The target was a histidine phosphatase from the Pseudomonadaceae, possibly one domain of a larger protein. Its site combined exposed loops, offering aromatic surface and free backbone groups, with a cluster of basic side chains. The binder was a helical miniprotein of 77 residues.

Target sequence: MKTLYLVRHAKSSWDDPTLADHDRPLAKRGLRQLEEIGPWLAARGVRPQRLLCSTAARAQATARPLAEAMGYPPEAIDYQARLYACTPDALLAVIGEQPDDLQSLMLVGHNPELTELATRLGAGIEHMPTCAVVELVFASGRWAGIESQAPVQRLFHRPTRKRERKAGD

Starting binder: RIKEYLKFIIKLMEERLGPTITDEEDAKEFEKFIKYAEFELETSDSPEALKEVVRALEEFLSDFGAYFLIRLLRKVV

Structure prediction before any mutation:
Amino acid sequence: MKTLYLVRHAKSSWDDPTLADHDRPLAKRGLRQLEEIGPWLAARGVRPQRLLCSTAARAQATARPLAEAMGYPPEAIDYQARLYACTPDALLAVIGEQPDDLQSLMLVGHNPELTELATRLGAGIEHMPTCAVVELVFASGRWAGIESQAPVQRLFHRPTRKRERKAGD
Amino acid sequence: RIKEYLKFIIKLMEERLGPTITDEEDAKEFEKFIKYAEFELETSDSPEALKEVVRALEEFLSDFGAYFLIRLLRKVV
């Protein structure tokens, strides 16, 4: 069994046009999303054996508090430039390189490539909003070629939408 | 050439995507993004800087499910 978690970084800020895209920080709404998703991961008992994260500032700022919530050492997060500004095929290559004794893997990355990958892997979703989590379980002994079969279990979770939050106030 | 194509994409966003946005906070974000993208495009003088503008456009467009515009955008990459 292989369990793959796909996480899109939390909401980022467009406020400062002088920043390179790689360096854009989280928005305040992104911090609130993390306050919802971190406890959800903890309550579900999500803790991947390996956490790979894009080097982008917004991805790192997402991965660290989620790792803490999951009891994953933040210093063990593996930051990979290959997860930034990439393609679904590049993400599959990263997944396929993982050792076969690894049973669970989390990727923290970006759209559109995460949505495209999730769709290709059979997650049954049209779009990954910021800070969304896709969980896919495959009846496979290998990470290489994971895309060649449908998941045996899938779950999609996202932060509370703006309208629901406003209505609750 | 690439700048002109990206200006065309931004104009399409304003003409086709902008009018579909009914949520006030989404509309404010759309306006912020357009200003961000226009500034970055105006000040970009290198292929690397232009690739970052393309990246920002792809990410933003995905949030609105505007995959047709993403496909048009990818024709310059």

At the outset, the binder's second helix lay along the target loop running from K11 to L19, while its third helix faced target R8, H9, R24, R58 and H110. All structures and outcomes described here were computed, and none was measured. Each round was compared with the baseline, the best design up to that point.

The first round paired K32→Y with S62→M. Binder K32 had formed a salt bridge with target D15, and the backbone of S62 had hydrogen-bonded to target H127. The modelled interaction got much weaker. The tyrosine rested against target W14 and D15, and the methionine against P112, T115 and H127. Trading polar bonds for bulk may have been costly, but the blame could not be assigned to either mutation alone.

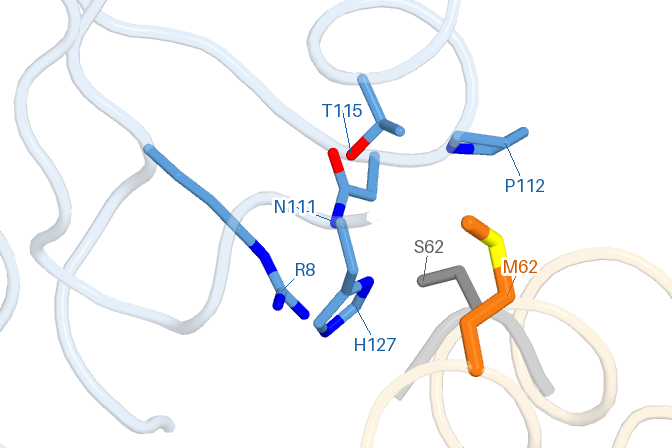
S62→M is shown near target P112, T115 and H127, with the old side chain in gray, the new one in orange and target residues in blue. Only one of the repeated predictions is pictured each time, with dashes for its possible hydrogen bonds; the text counts only contacts that most of the models share.

Next came E52→W in the third helix, where the glutamate had hydrogen-bonded to the backbone of target D21. The calculation disfavored it. Tryptophan packed against target D21, Y84 and A85 but gave up that bond, and binder E29 and E58 lost their packing against the target. The large ring probably suited this polar spot poorly.

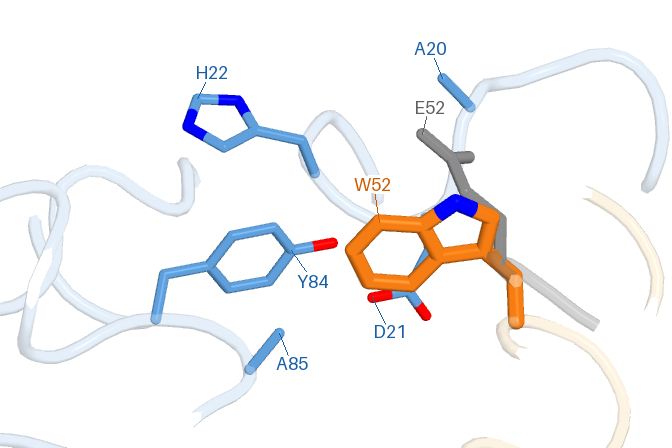
E52→W is shown with target A20, D21, H22, Y84 and A85.

Round three, D63→R, reversed the charge of a third-helix residue that had been salt-bridged to target R8. The predicted effect was strongly negative. The bridge disappeared and the arginine sat close to target K11, so attraction had likely turned into repulsion. Binder D26 also lost its salt bridge to target K162.

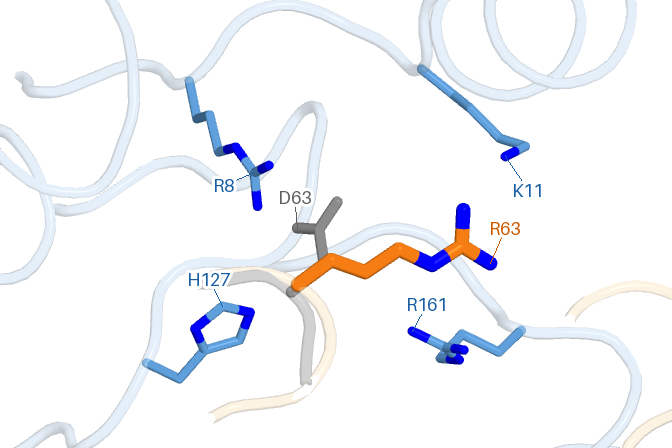
D63→R is shown with target R8, K11, H127 and R161.

Round four combined E29→D and R55→F. Binder E29 had paired with target K11 and leaned on W14. R55 had packed against target A85 and H110, hydrogen-bonded to H110 and the N111 backbone, and formed a salt bridge with E113, though it lay near the like charge of target R58. Predicted binding hardly moved, and the baseline stayed. Aspartate kept the K11 bridge but no longer reached W14, while phenylalanine packed against target D21, Y84, A85 and H110. New packing and relief from repulsion may have offset the lost bonds.

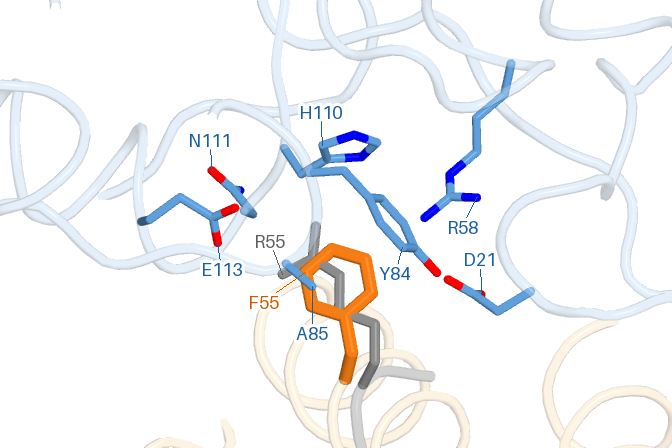
R55→F is shown among target D21, R58, Y84, A85, H110, N111 and E113.

E40→M altered a second-helix residue that had only grazed target P17, T18 and L19. The calculation was essentially indifferent. Methionine merely brushed P17 and L19, so a greasy side chain apparently found little to hold there.

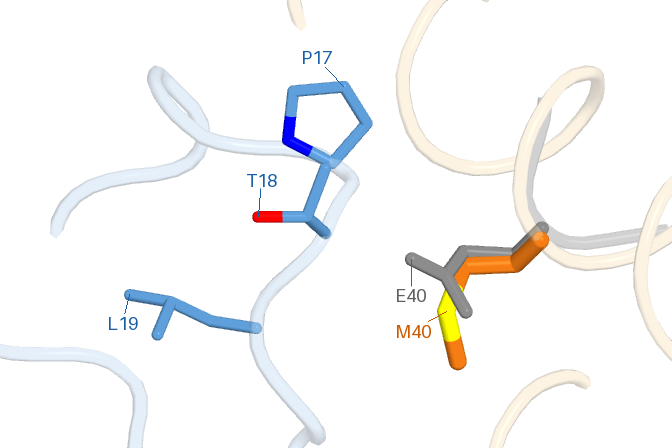
E40→M is shown beside target P17, T18 and L19.

Round six returned to the binder's salt bridge with target R8, this time through D63→Q. The mutation was predicted to diminish binding sharply. Glutamine hydrogen-bonded to target K11 instead, and binder Y36, E52 and E59 lost their hydrogen bonds to target L19, D21 and H9, respectively. Since a neutral replacement and a positive one had both fared badly, the aspartate's negative charge, perhaps with its short reach, seemed important in itself.

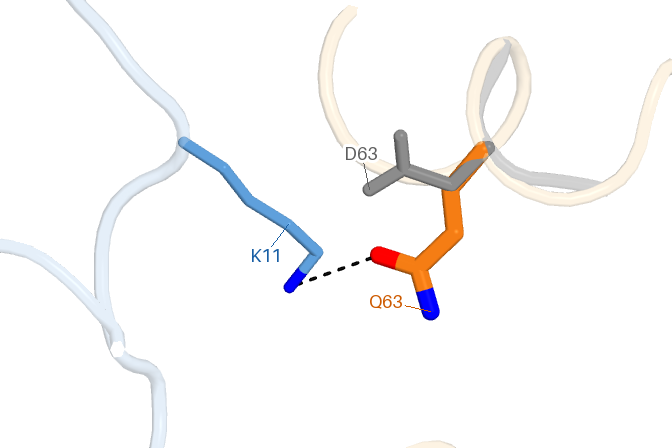
D63→Q is shown near target K11, with the old binder overlaid on the new pose.

In round seven, Y36→W enlarged an aromatic residue of the second helix. The tyrosine had packed against target W14, P17 and R24 and hydrogen-bonded to the L19 backbone. The modelled interaction got stronger, and this design became the baseline. Tryptophan preserved those contacts and also reached target D21, plausibly because its broader ring filled the space better while still offering a hydrogen-bond donor. Elsewhere, binder E59 exchanged its salt bridge with target R24 for one with R8 and packed against N111, and D63 gained a hydrogen bond to target H127.

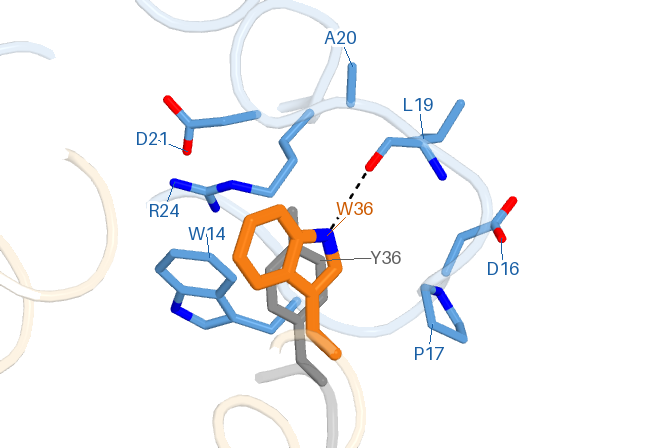
Y36→W is shown with target W14, D16, P17, L19, A20, D21 and R24.

A turn along the same helix, F39→Y added a hydroxyl to a ring that lay against target P17 and T18. The predicted effect was negligible, and phenylalanine stayed. Tyrosine covered the same residues, its hydroxyl apparently finding no partner.

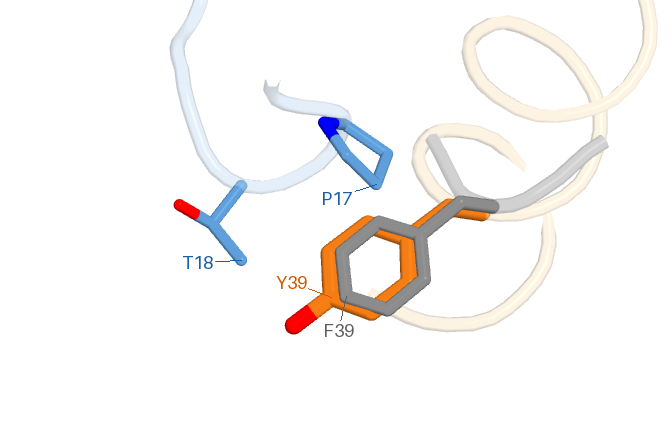
F39→Y is shown against target P17 and T18.

Round nine tested L73→Q in the fourth helix, where the leucine had no lasting contact with the target. Predicted binding weakened. Glutamine made no lasting contact either, yet binder E59 lost its packing on target N111 and D63 its bond to H127. The leucine may have supported the binder's own helical packing, although the contacts did not establish a cause.

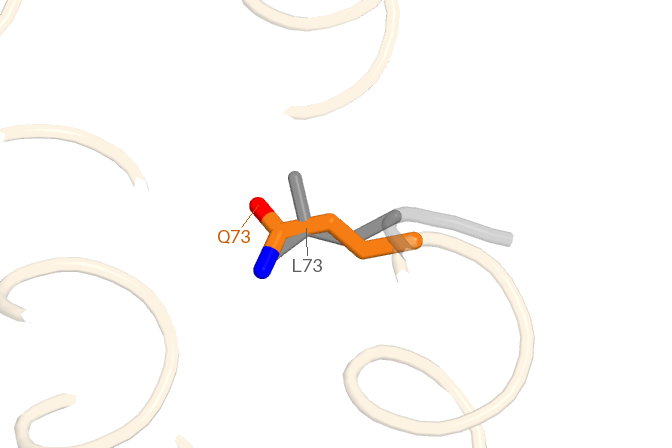
L73→Q is shown, with no target residue close enough to be drawn.

Round ten introduced R55→H in the third helix. In the current baseline, the arginine had retained only its packing against target A85. The calculation favored the mutation, and it was carried forward alongside W36. Histidine packed against target A85, H110 and E113 and hydrogen-bonded to E113 and the N111 backbone, while binder E52 gained a hydrogen bond to target Y84. A compact polar ring seemed to offer both packing and hydrogen bonding, whereas the earlier phenylalanine, tested with another mutation, could offer only packing.

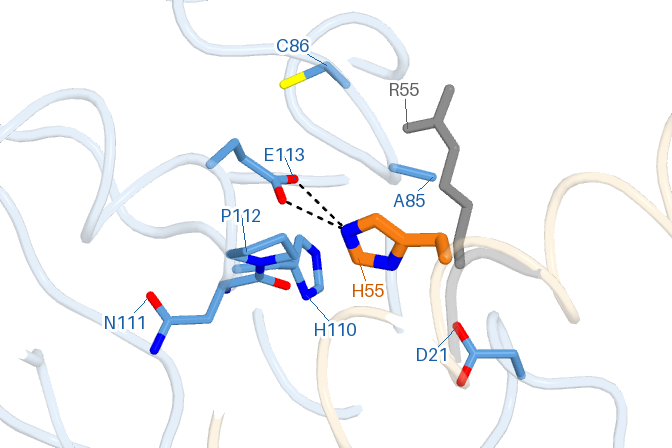
R55→H is shown with target D21, A85, C86, H110, N111, P112 and E113.

Round eleven made E40→Q and E52→Q together. Binder E40 had only skimmed the target loop from P17 to A20. E52 had hydrogen-bonded to the backbone of target D21 and H22 and had both bonded to and packed against Y84, but its charge sat near that of D21. The pair was predicted to boost binding, and both joined the baseline.

Q40 now hydrogen-bonded to the backbone of target P17 and L19. An amide can donate to backbone carbonyls, which neither a charged glutamate nor methionine can do. Q52 kept the glutamate's hydrogen bonds, shed the charge conflict and added packing against target D21 and H22. Either explanation was plausible, but neither mutation was tested alone.

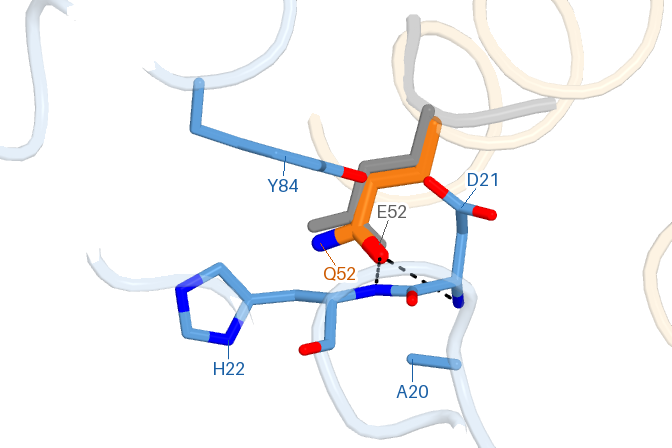
E52→Q is shown with target A20, D21, H22 and Y84.

F39→Y was then tried on this baseline, where the phenylalanine still rested on target P17 and T18. The modelled interaction stayed much the same, so the mutation was not kept. Tyrosine reproduced the packing, suggesting that the ring was the useful part.

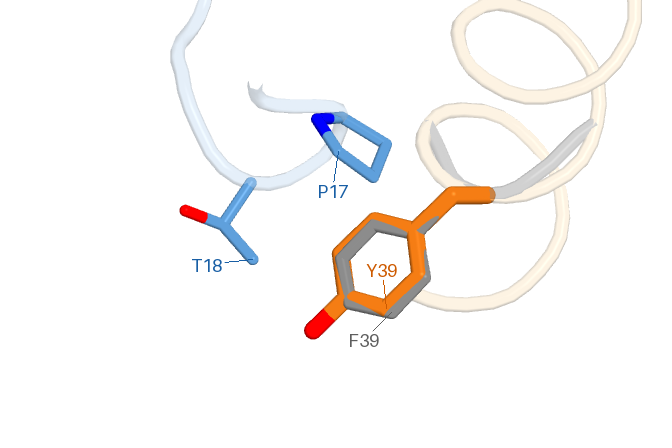
F39→Y is shown beside target P17 and T18.

Round thirteen combined T43→V in the second helix with L73→Q in the fourth. Neither original residue had touched the target consistently. The predicted effect was negative. The replacements also stayed clear of the target, and although the S62 backbone and Y67 of the binder gained hydrogen bonds to target H127, the contacts left the decline unexplained. L73→Q had been disfavored alone, making it the likelier cause, while the valine's role remained unknown.

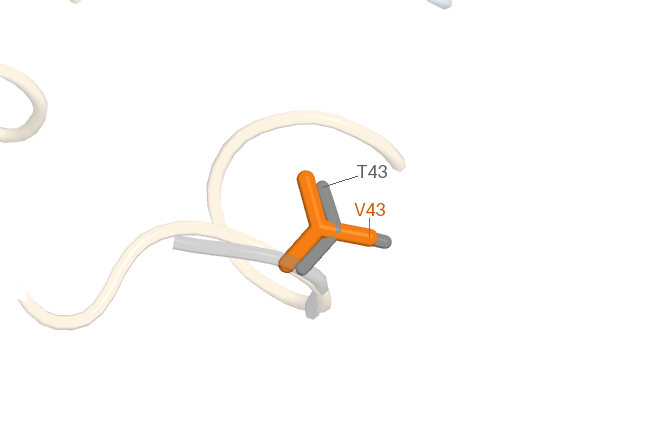
T43→V is shown, with no target residue near enough to appear.

K75→L removed a charge from the fourth helix, at a position with no persistent target contact. The calculation showed no real preference, and lysine was retained. Leucine likewise stayed off the interface, presumably leaving it undisturbed.

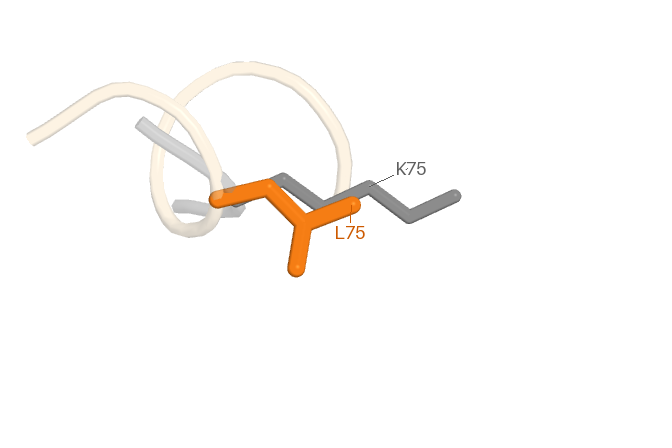
K75→L is shown, with no target residue within drawing range.

With E38→K, a charge was reversed at a second-helix position that had not engaged the target. Predicted binding was about unchanged, and the baseline stood. The lysine found no partner either. In contrast to binder position 63, charge seemed to matter little where no target group lay close.

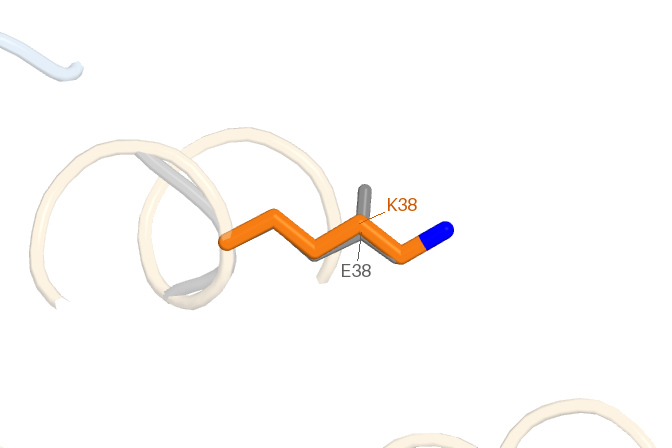
E38→K is shown, with no target residue close enough to include.

Round sixteen joined F39→Y to E58→L. Binder F39 had covered target P17 and T18, and binder E58 had leaned against target P112. The predicted effect was neutral, and neither was adopted. Both replacements kept the same partners, so the P112 contact apparently needed no negative charge.

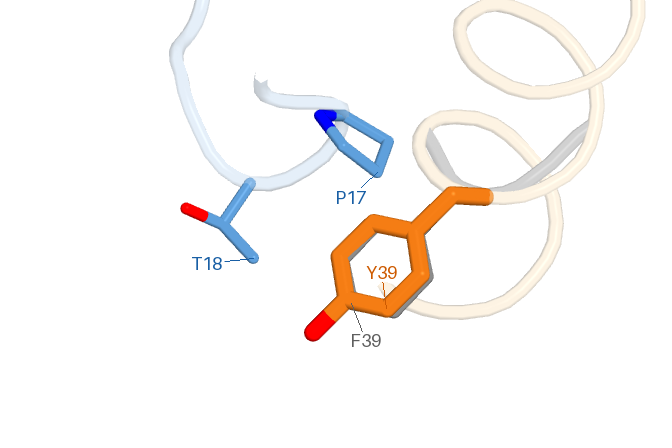
F39→Y is shown next to target P17 and T18.

In round seventeen, F33→W enlarged a second-helix ring that packed against target W14. The modelled interaction got weaker. Tryptophan still touched W14 and gained no new partner, so the contacts did not account for the loss. The larger ring may simply have fitted less comfortably.

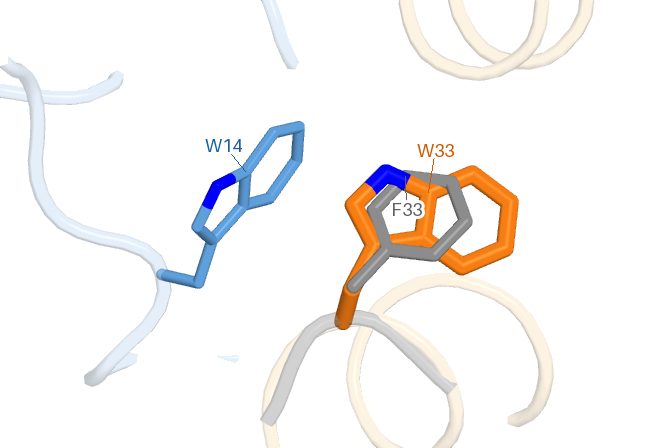
F33→W is shown against target W14.

The best design overall was the baseline from round eleven, carrying Y36→W, E40→Q, E52→Q and R55→H. The calculation favored it by a wide margin over the start, and its interface was predicted with confidence.

Final binder: RIKEYLKFIIKLMEERLGPTITDEEDAKEFEKFIKWAEFQLETSDSPEALKQVVHALEEFLSDFGAYFLIRLLRKVV

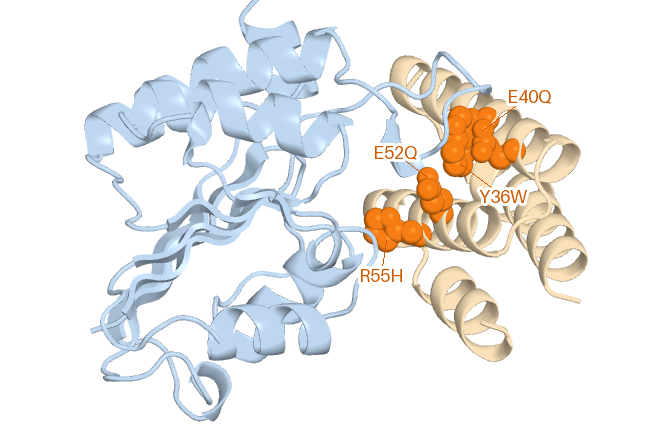
The whole final complex is shown with the target in pale blue, the binder in pale orange and the side chains that differ from the start as orange spheres.

Taken together, the predictions favored a binder that covered the target's W14 and P17 loop with aromatic rings and met its basic cluster with acids. Tryptophan was preferred at binder position 36 and phenylalanine at 33, while phenylalanine and tyrosine served equally at 39. Aspartate at 63, facing target R8, was especially sensitive to replacement. Binder E59 bridged target R8, R24 and R58, F60 lay on W14, and salt bridges from D23, E25, D26, E29, K32 and R74 lined the rim, though none of these was mutated alone.

Along the target's exposed backbone, the predictions favored largely uncharged hydrogen-bonding side chains: histidine at binder position 55, near target N111 and E113, and glutamines at 40 and 52, supported only as a pair. They argued against arginine or glutamine at 63, tryptophan at 33 or 52, the combination of tyrosine at 32 with methionine at 62, and glutamine in place of L73, even though that leucine lay outside the interface.